# Minibinder variants against an actinomycete Nudix phosphohydrolase

The target was a phosphohydrolase (MutT/nudix family protein) from Actinomycetes.

Target sequence: MTSPDFVIDLRKKIGHAPLWLPGVGAVVLDGEGRVLLGQRSDNAQWAIITGMLEPGEEPAAGVAREVLEETGVIVQVERLVATNVVGPVTFPNGDVCSFLNQSFRCRYLSGEARVNDDESLQVRWFTLEELPKLNEAHLRAIALAQEPKGAAWFIGQPEPVM

Starting binder: SDDLLGEVKEFLRENGMEDLSPAAKVLALIDFFKEKERKDPSFSSENSEEILAIINEFWKEGNQ

The predicted pose of the binder on its target:
């Protein structure tokens, strides 16, 4: 809901113009068949924990920070599982953003999962057998994250025109 | 047909995927639903209640 300071400063200069932002997502796994999800404040949909990087921040550091800030959970970031584009998204205030997203497998270390900022209405562990409705990219990230090793997944190039 | 679970099981069988891990099957199903939507736009690959129930059923197989 609240934009980071660097985005607020950019918006003062560019208005609502389309902006590319560095997004991150966390598939947080407890090792007992559960994944941590947050119910988004802005649309009430369940999702993996997501956020964006600060300028100069490495993706693994940023994703761990976002999980801690939103849920109070401390994680070990283990591997990149997917990269994809999110958006363009038009926010209620007219801002247009697209995100270059990186999703990570993250192992739960400590902390009691809870709503820890204003990004989520609820934060809960779900068993994989009882996942709520999730968008396709998040469901894919959860499935990819079940493997502790492997190359990151990405959408393949379009077929060449013949 | 309106027997989506049956289509999914046949897809897995025809492609030799019945012995894959639950996660690998879920990945294959995501692609199956996208391809079905591409071929028939009246079908939505969005995670509906029916699609969700099918996906969650395959996670249960890993707990046997």
């Amino acid at each position: 809901m609240t934009s980071p300071d660097f985005v607020i400063d950019l918006r003062k200069k560019i208005g609502h113009a389309p902006l590319w932002l560095p997004g991150v997502g966390a598939v947080v796994l407890d090792g007992e068949g559960r994944v941590l999800l947050g119910q988004r404040s802005d649309n009430a949909q369940w999702a993996i924990i997501t956020g964006m990087l600060e300028p100069g921040e490495e993706p693994a550091a940023g994703v761990a920070r976002e999980v801690l800030e939103e849920t109070g959970v401390i994680v070990q970031v283990e591997r990149l599982v997917a990269t994809n584009v999110v958006g363009p998204v038009t926010f209620p205030n007219g801002d247009v953003c697209s995100f270059l997203n990186q999703s990570f497998r993250c192992r739960y270390l400590s902390g009691e999962a809870r709503v820890n900022d204003d990004e989520s209405l609820q934060v809960r562990w779900f068993t994989l057998e009882e996942l709520p409705k999730l968008n396709e990219a998040h469901l894919r990230a959860i499935a990819l994250a079940q493997e502790p090793k492997g190359a990151a997944w990405f959408i393949g190039q379009p077929e060449p025109v013949m | 047909s309106d027997d989506l679970l049956g289509e999914v099981k046949e897809f897995l069988r025809e492609n030799g995927m019945e012995d894959l891990s639950p996660a690998a099957k879920v990945l294959a199903l995501i692609d199956f639903f996208k391809e079905k939507e591409r071929k028939d736009p009246s079908f939505s690959s969005e995670n509906s209640e029916e699609i969700l129930a099918i996906i969650n059923e395959f996670w249960k197989e890993g707990n046997q």

All structures were computer models, and all binding effects were predicted from them rather than measured.

## 1. N56E

Binder Asn56, in helix 3, lay against target Glu129 and Glu130 and hydrogen-bonded to the backbone of Glu129 and Leu131. N56E was predicted to be highly detrimental to binding relative to the incumbent, the starting design. Glu56 touched only Glu129, and the backbone bonds vanished, as did the one from binder Trp59 to target Leu128. The acidic loop probably repelled the carboxylate, which also could not donate hydrogen bonds.

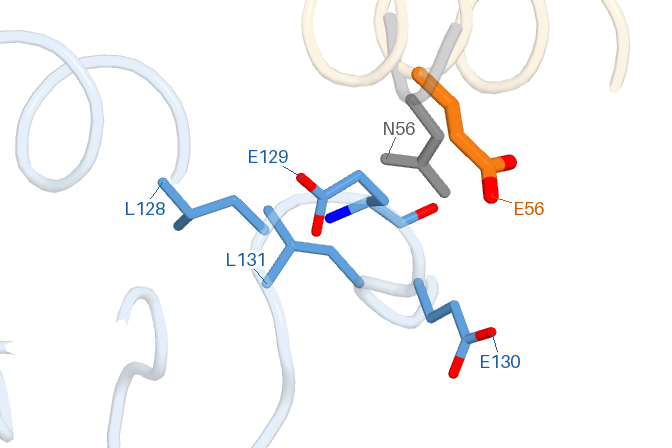
N56E beside target Leu128, Glu129, Glu130 and Leu131, with the old side chain gray, the new one orange and target residues blue. Dashes in these pictures mark polar contacts in a single prediction; the text counts only contacts that most of the models share.

## 2. I30A/K34Y/N56H

In binder helix 2, Ile30 contacted target Glu136, Leu139 and Arg140, and Lys34 formed a salt bridge with Glu136. Asn56 bonded to the target loop. Predicted affinity fell far below the incumbent's. No reliable binding mode emerged, so the loss could not be traced to any one mutation.

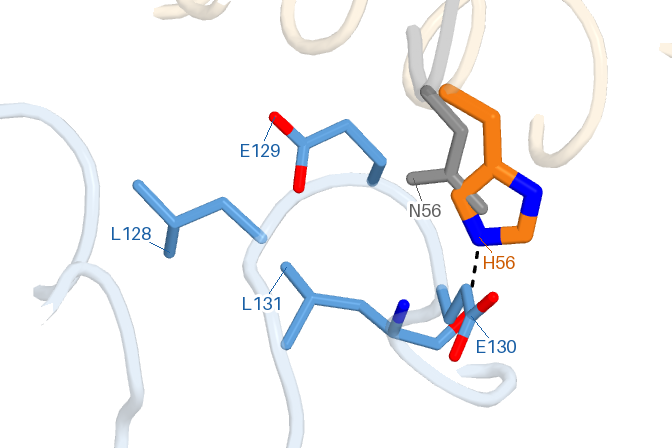
N56H with target residues Leu128 through Leu131.

## 3. I30L/W59Y

Binder Ile30 rested on the target helix. Trp59 touched target Leu128, Glu129, Ala143 and Gln146, hydrogen-bonding to the Leu128 backbone. With I30L/W59Y in place, modelled binding was stronger, and this variant became the incumbent. Leu30 kept target Leu139 and Arg140, Tyr59 kept Leu128 and Glu129, and binder Leu52 reached target Leu131. More was lost than gained, so the contacts did not explain the improvement, and neither mutation was tested alone.

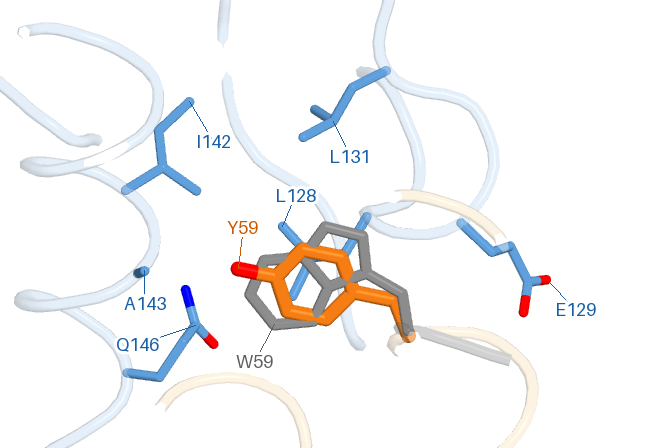
W59Y among target Leu128, Glu129, Leu131, Ala143 and Gln146.

## 4. N56R

Binder Asn56 still touched target Glu129 and Glu130 and bonded to the Leu131 backbone. The computed outcome of N56R was an improvement, and it was carried forward. Arg56 preserved those interactions, although binder Lys60 lost touch with target Glu129. No salt bridge appeared, but a positive hydrogen-bond donor plausibly suited the acidic loop that had disfavored glutamate.

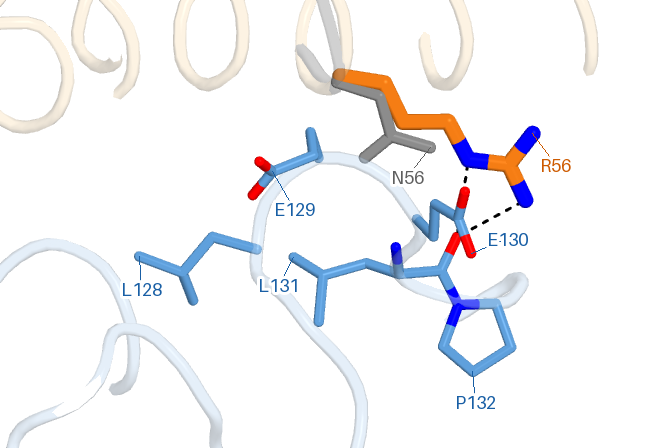
N56R alongside the target loop from Leu128 to Pro132.

## 5. A23L/L30F

Binder Ala23 sat against target Ala143 and Gln146, and Leu30 against Leu139 and Arg140. A23L/L30F was expected to harm binding severely relative to the incumbent. The complex could not be modelled with confidence. Both side chains grew, and either might have crowded the target helix.

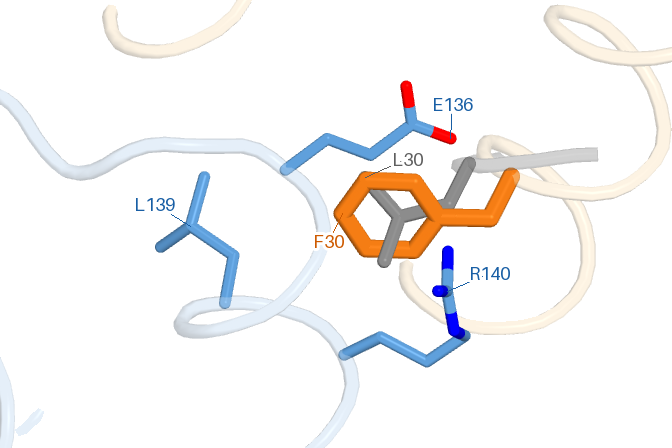
L30F with target Glu136, Leu139 and Arg140.

## 6. S45K

Binder Ser45, in helix 3, had no consistent contact with the target. Predicted affinity for S45K roughly matched the incumbent's, and the mutation was not kept. Lys45 found no steady partner either, suggesting that added positive charge did little away from the interface.

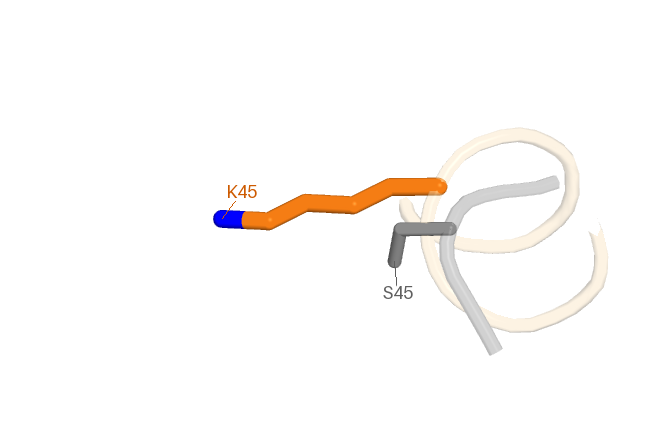
S45K, with no target residue close enough to be drawn.

## 7. S21N/D31R/L52V

Binder Ser21, in a loop, grazed target Glu147, Asp31 formed a salt bridge with Arg140, and Leu52 lay on Pro132 and Lys133. With these mutations, modelled binding was much weaker than the incumbent's. Asn21 still grazed target Glu147, Arg31 paired with Glu159 instead, and Val52 only brushed the stretch from Leu131 to Leu134, and Leu139. New contacts appeared elsewhere, but binder Glu46 also approached the like-charged target Glu136. Losing the Arg140 bridge and loosening the packing at position 52 were both plausible causes.

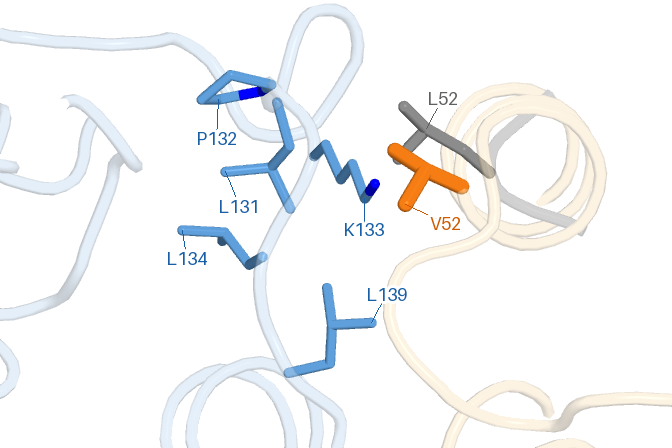
L52V near target Leu131, Pro132, Lys133, Leu134 and Leu139.

## 8. L27D/L30Y/K34F

Binder Leu27 covered target Arg140, Ala143 and Leu144, Leu30 met Leu139 and Arg140, and Lys34 skimmed Glu136. The computed outcome was a steep decline, and the incumbent stayed. No dependable placement was found. Aspartate on a largely nonpolar patch could have been costly, as could the added aromatic bulk.

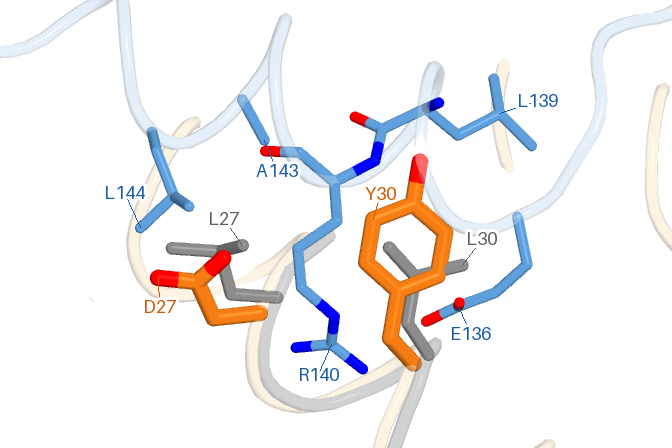
L30Y and L27D laid onto the earlier design's pose, with target Glu136, Leu139, Arg140, Ala143 and Leu144.

## 9. R56G

Binder Arg56 lay along target Glu129 and Glu130 and bonded to the Leu131 backbone. R56G was predicted to be detrimental relative to the incumbent. Gly56 made only glancing contact with target Leu128 and Glu129, and the hydrogen bond was gone. The side chain probably supplied useful grip, though glycine may also have destabilized the helix.

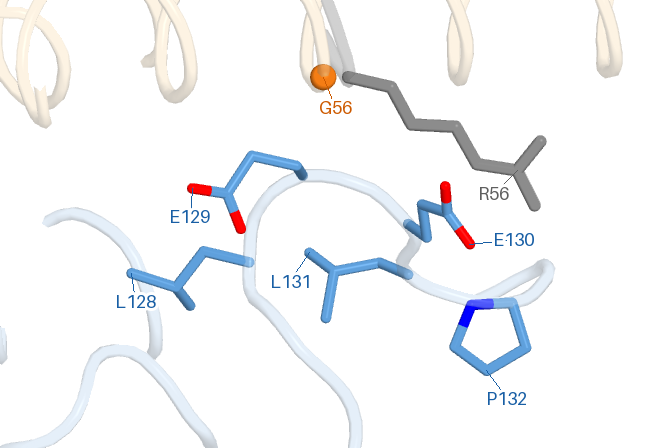
R56G with target residues Leu128 through Pro132.

## 10. D31N/R56L

Binder Asp31 paired with target Arg140, while Arg56 held the acidic loop. Expected affinity dropped far below the incumbent's. The model gave no trustworthy arrangement. Each mutation removed a charge facing an oppositely charged part of the target, so either or both could have been responsible.

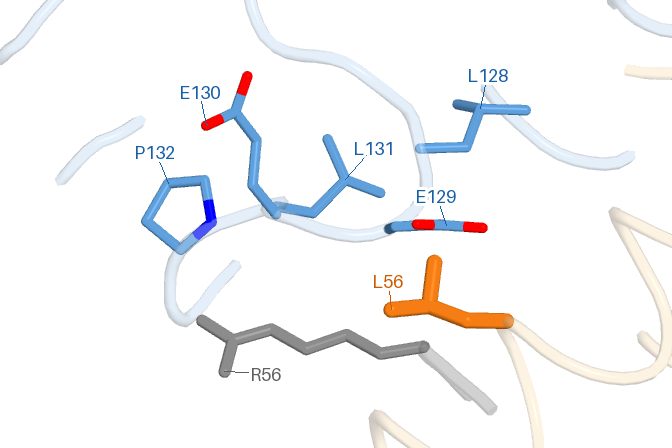
R56L beside target Leu128, Glu129, Glu130, Leu131 and Pro132.

## 11. S48E/F58I/N63K

Binder Ser48 just reached target Lys133, Phe58 had no steady target contact, and Asn63 hydrogen-bonded to Glu129. With S48E/F58I/N63K in place, predicted binding was stronger, making this the new incumbent. Glu48 formed a salt bridge with target Lys133 and Lys63 formed one with Glu129, while Ile58 stayed out of the interface. Charge pairing was a reasonable explanation, but the individual contributions were not separated.

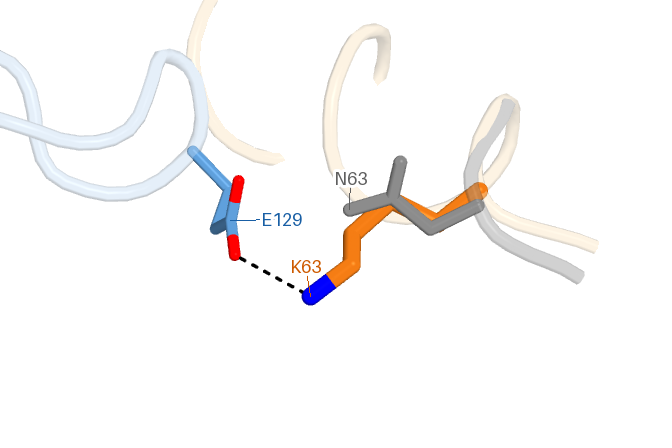
N63K and target Glu129.

## 12. E48Q

Binder Glu48 lay against target Lys133 in a salt bridge. The computed outcome of E48Q was essentially no change, and the incumbent kept its glutamate. Gln48 hydrogen-bonded to the same lysine, implying that a negative charge was not essential here.

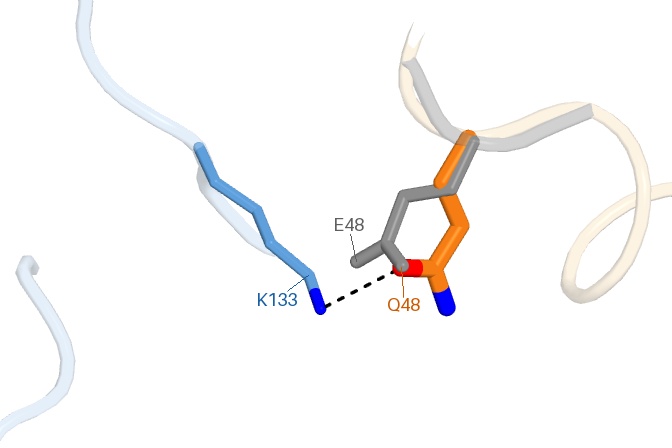
E48Q and target Lys133.

## 13. L30Y/K63E

Binder Leu30 contacted target Leu139 and Arg140, and Lys63 paired with Glu129. L30Y/K63E was likely, by prediction, to be very damaging relative to the incumbent. The binder's position was left uncertain. Tyrosine may have been too bulky, and Glu63 would have faced a like charge on the target.

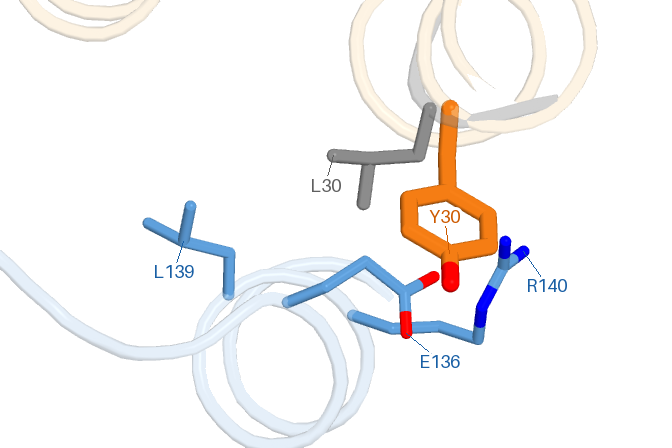
L30Y laid onto the earlier design's pose, with target Glu136, Leu139 and Arg140.

## 14. V26T/L30M/I55S

Binder Val26 touched target Ala143, Leu30 touched Leu139 and Arg140, and Ile55 grazed Leu139. Modelled affinity decreased sharply from the incumbent's. Thr26 and Ser55 kept similar contacts, Met30 additionally reached target Glu136, and binder Lys34 formed a salt bridge with that glutamate. These contacts did not account for the loss. Hydroxyl groups replacing nonpolar ones may have weakened the hydrophobic interface or the binder's own core.

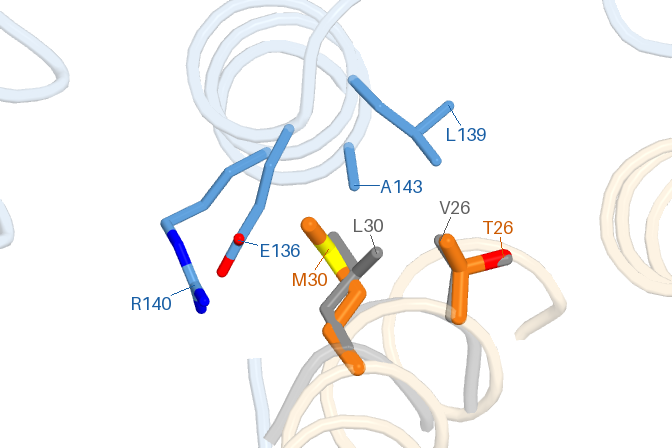
L30M and V26T with target Glu136, Leu139, Arg140 and Ala143.

## 15. L27Q/L30F/R56N

Binder Leu27 and Leu30 covered the target helix around Arg140, and Arg56 bonded to the Leu131 backbone. With these mutations, expected binding was far weaker than the incumbent's. No convincing complex was obtained. Asn56 had been tolerated earlier, so suspicion fell more on the polar Gln27 and bulky Phe30, although reverting position 56 probably also cost something.

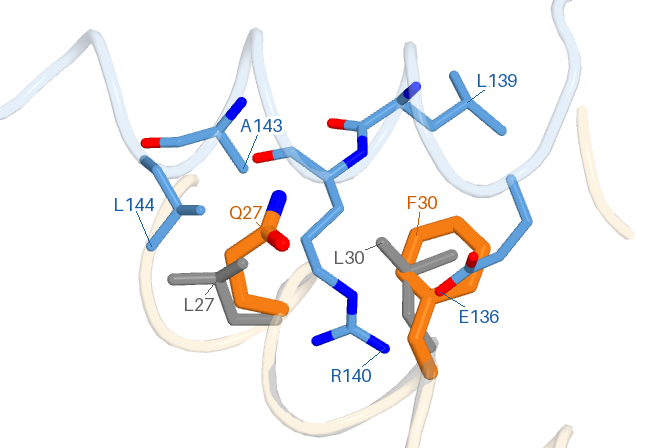
L27Q and L30F laid onto the earlier design's pose, with target Leu139, Arg140, Ala143 and Leu144.

## 16. L52D/R56F

Binder Leu52 rested on target Pro132 and Lys133, and Arg56 on Glu129 and Glu130. The predicted outcome was a large decline from the incumbent. The docking was too uncertain to interpret. Aspartate would have removed nonpolar contact with the proline, while phenylalanine offered the loop neither charge nor a side-chain hydrogen bond.

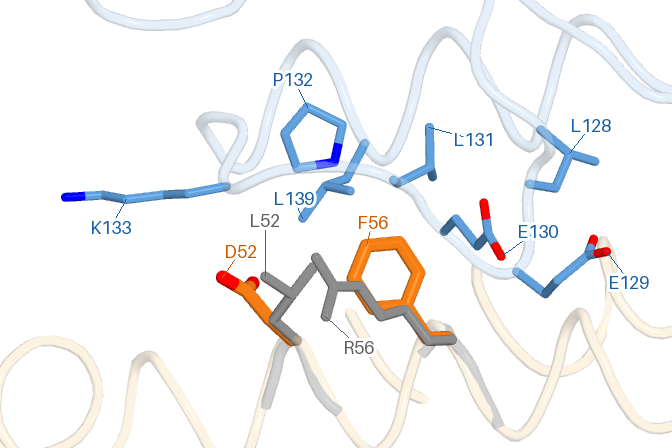
R56F and L52D laid onto the earlier design's pose, with target Glu129, Glu130, Leu131, Pro132 and Lys133.

## 17. D31V/Y59F

Binder Asp31 formed its salt bridge with target Arg140, and Tyr59 lay against Leu128 and Glu129. D31V/Y59F was predicted to be strongly detrimental relative to the incumbent. Val31 merely brushed target Glu159 and Pro160, whereas Phe59 kept the tyrosine's contacts and added Leu131. Binder Lys34 also paired with target Glu136, and binder Ile55 settled against target Leu139. The missing Arg140 bridge seemed the likelier cause, though a role for the tyrosine hydroxyl was not excluded.

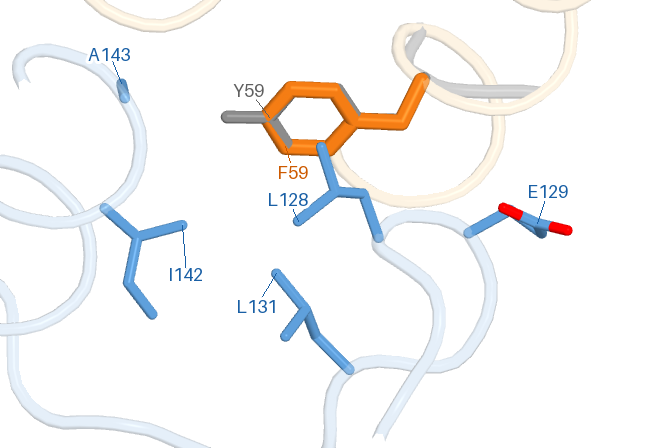
Y59F among target Leu128, Glu129, Leu131, Ile142 and Ala143.

## 18. L52I

Binder Leu52 contacted target Pro132 and Lys133. Computed affinity for L52I was about level with the incumbent's, and it was not adopted. Ile52 kept both contacts and added target Leu131. Binder Glu49 paired with target Lys133, and binder Ile55 met target Leu139. These extras brought no clear benefit, and a similarly sized nonpolar side chain apparently served equally well.

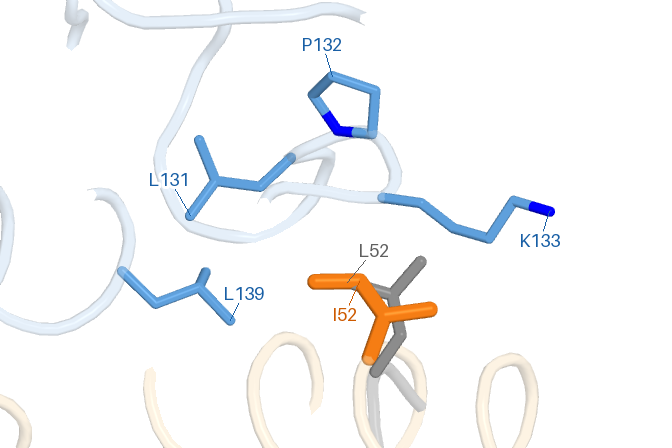
L52I with target Leu131, Pro132, Lys133 and Leu139.

## The best design and what the target favored

The best design was variant 11, carrying I30L/S48E/N56R/F58I/W59Y/N63K. It had a confidently modelled interface and was predicted to bind far better than the starting design.

Final binder: SDDLLGEVKEFLRENGMEDLSPAAKVLALLDFFKEKERKDPSFSSENEEEILAIIREIYKEGKQ

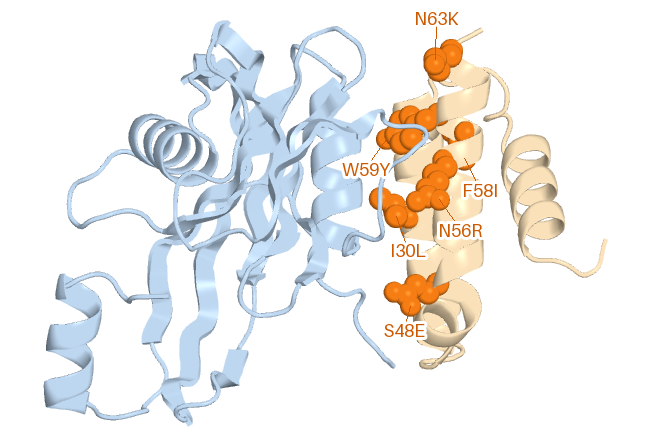
The final complex, with the target pale blue, the binder pale orange and side chains that differ from the start as orange spheres.

On binder helix 2, the predictions favored compact nonpolar side chains. Ala23, Val26, Leu27 and Leu30 covered target Leu139, Arg140, Ala143, Leu144 and Gln146, while binder Asp31 paired with target Arg140. Binder Lys34 ended near that same arginine, an unresolved meeting of like charges.

On helix 3, they favored side chains matched to the target loop. The clearest single-mutation evidence was at binder position 56, where arginine, a positive hydrogen-bond donor facing target Glu129, Glu130 and the Leu131 backbone, outperformed asparagine, glycine and especially glutamate. Leucine or isoleucine suited position 52 against target Pro132, and glutamate or glutamine suited position 48 beside target Lys133. Binder Tyr59 supplied an aromatic ring against target Leu128, and binder Lys63 a positive partner for target Glu129.

The predictions argued most directly against an acid at binder position 56 or removal of that side chain. They also disfavored aromatics at 30, polar residues at 26, 27, 52 or 55, an acid at 63 and loss of Asp31, although those warnings came only from variants with several mutations.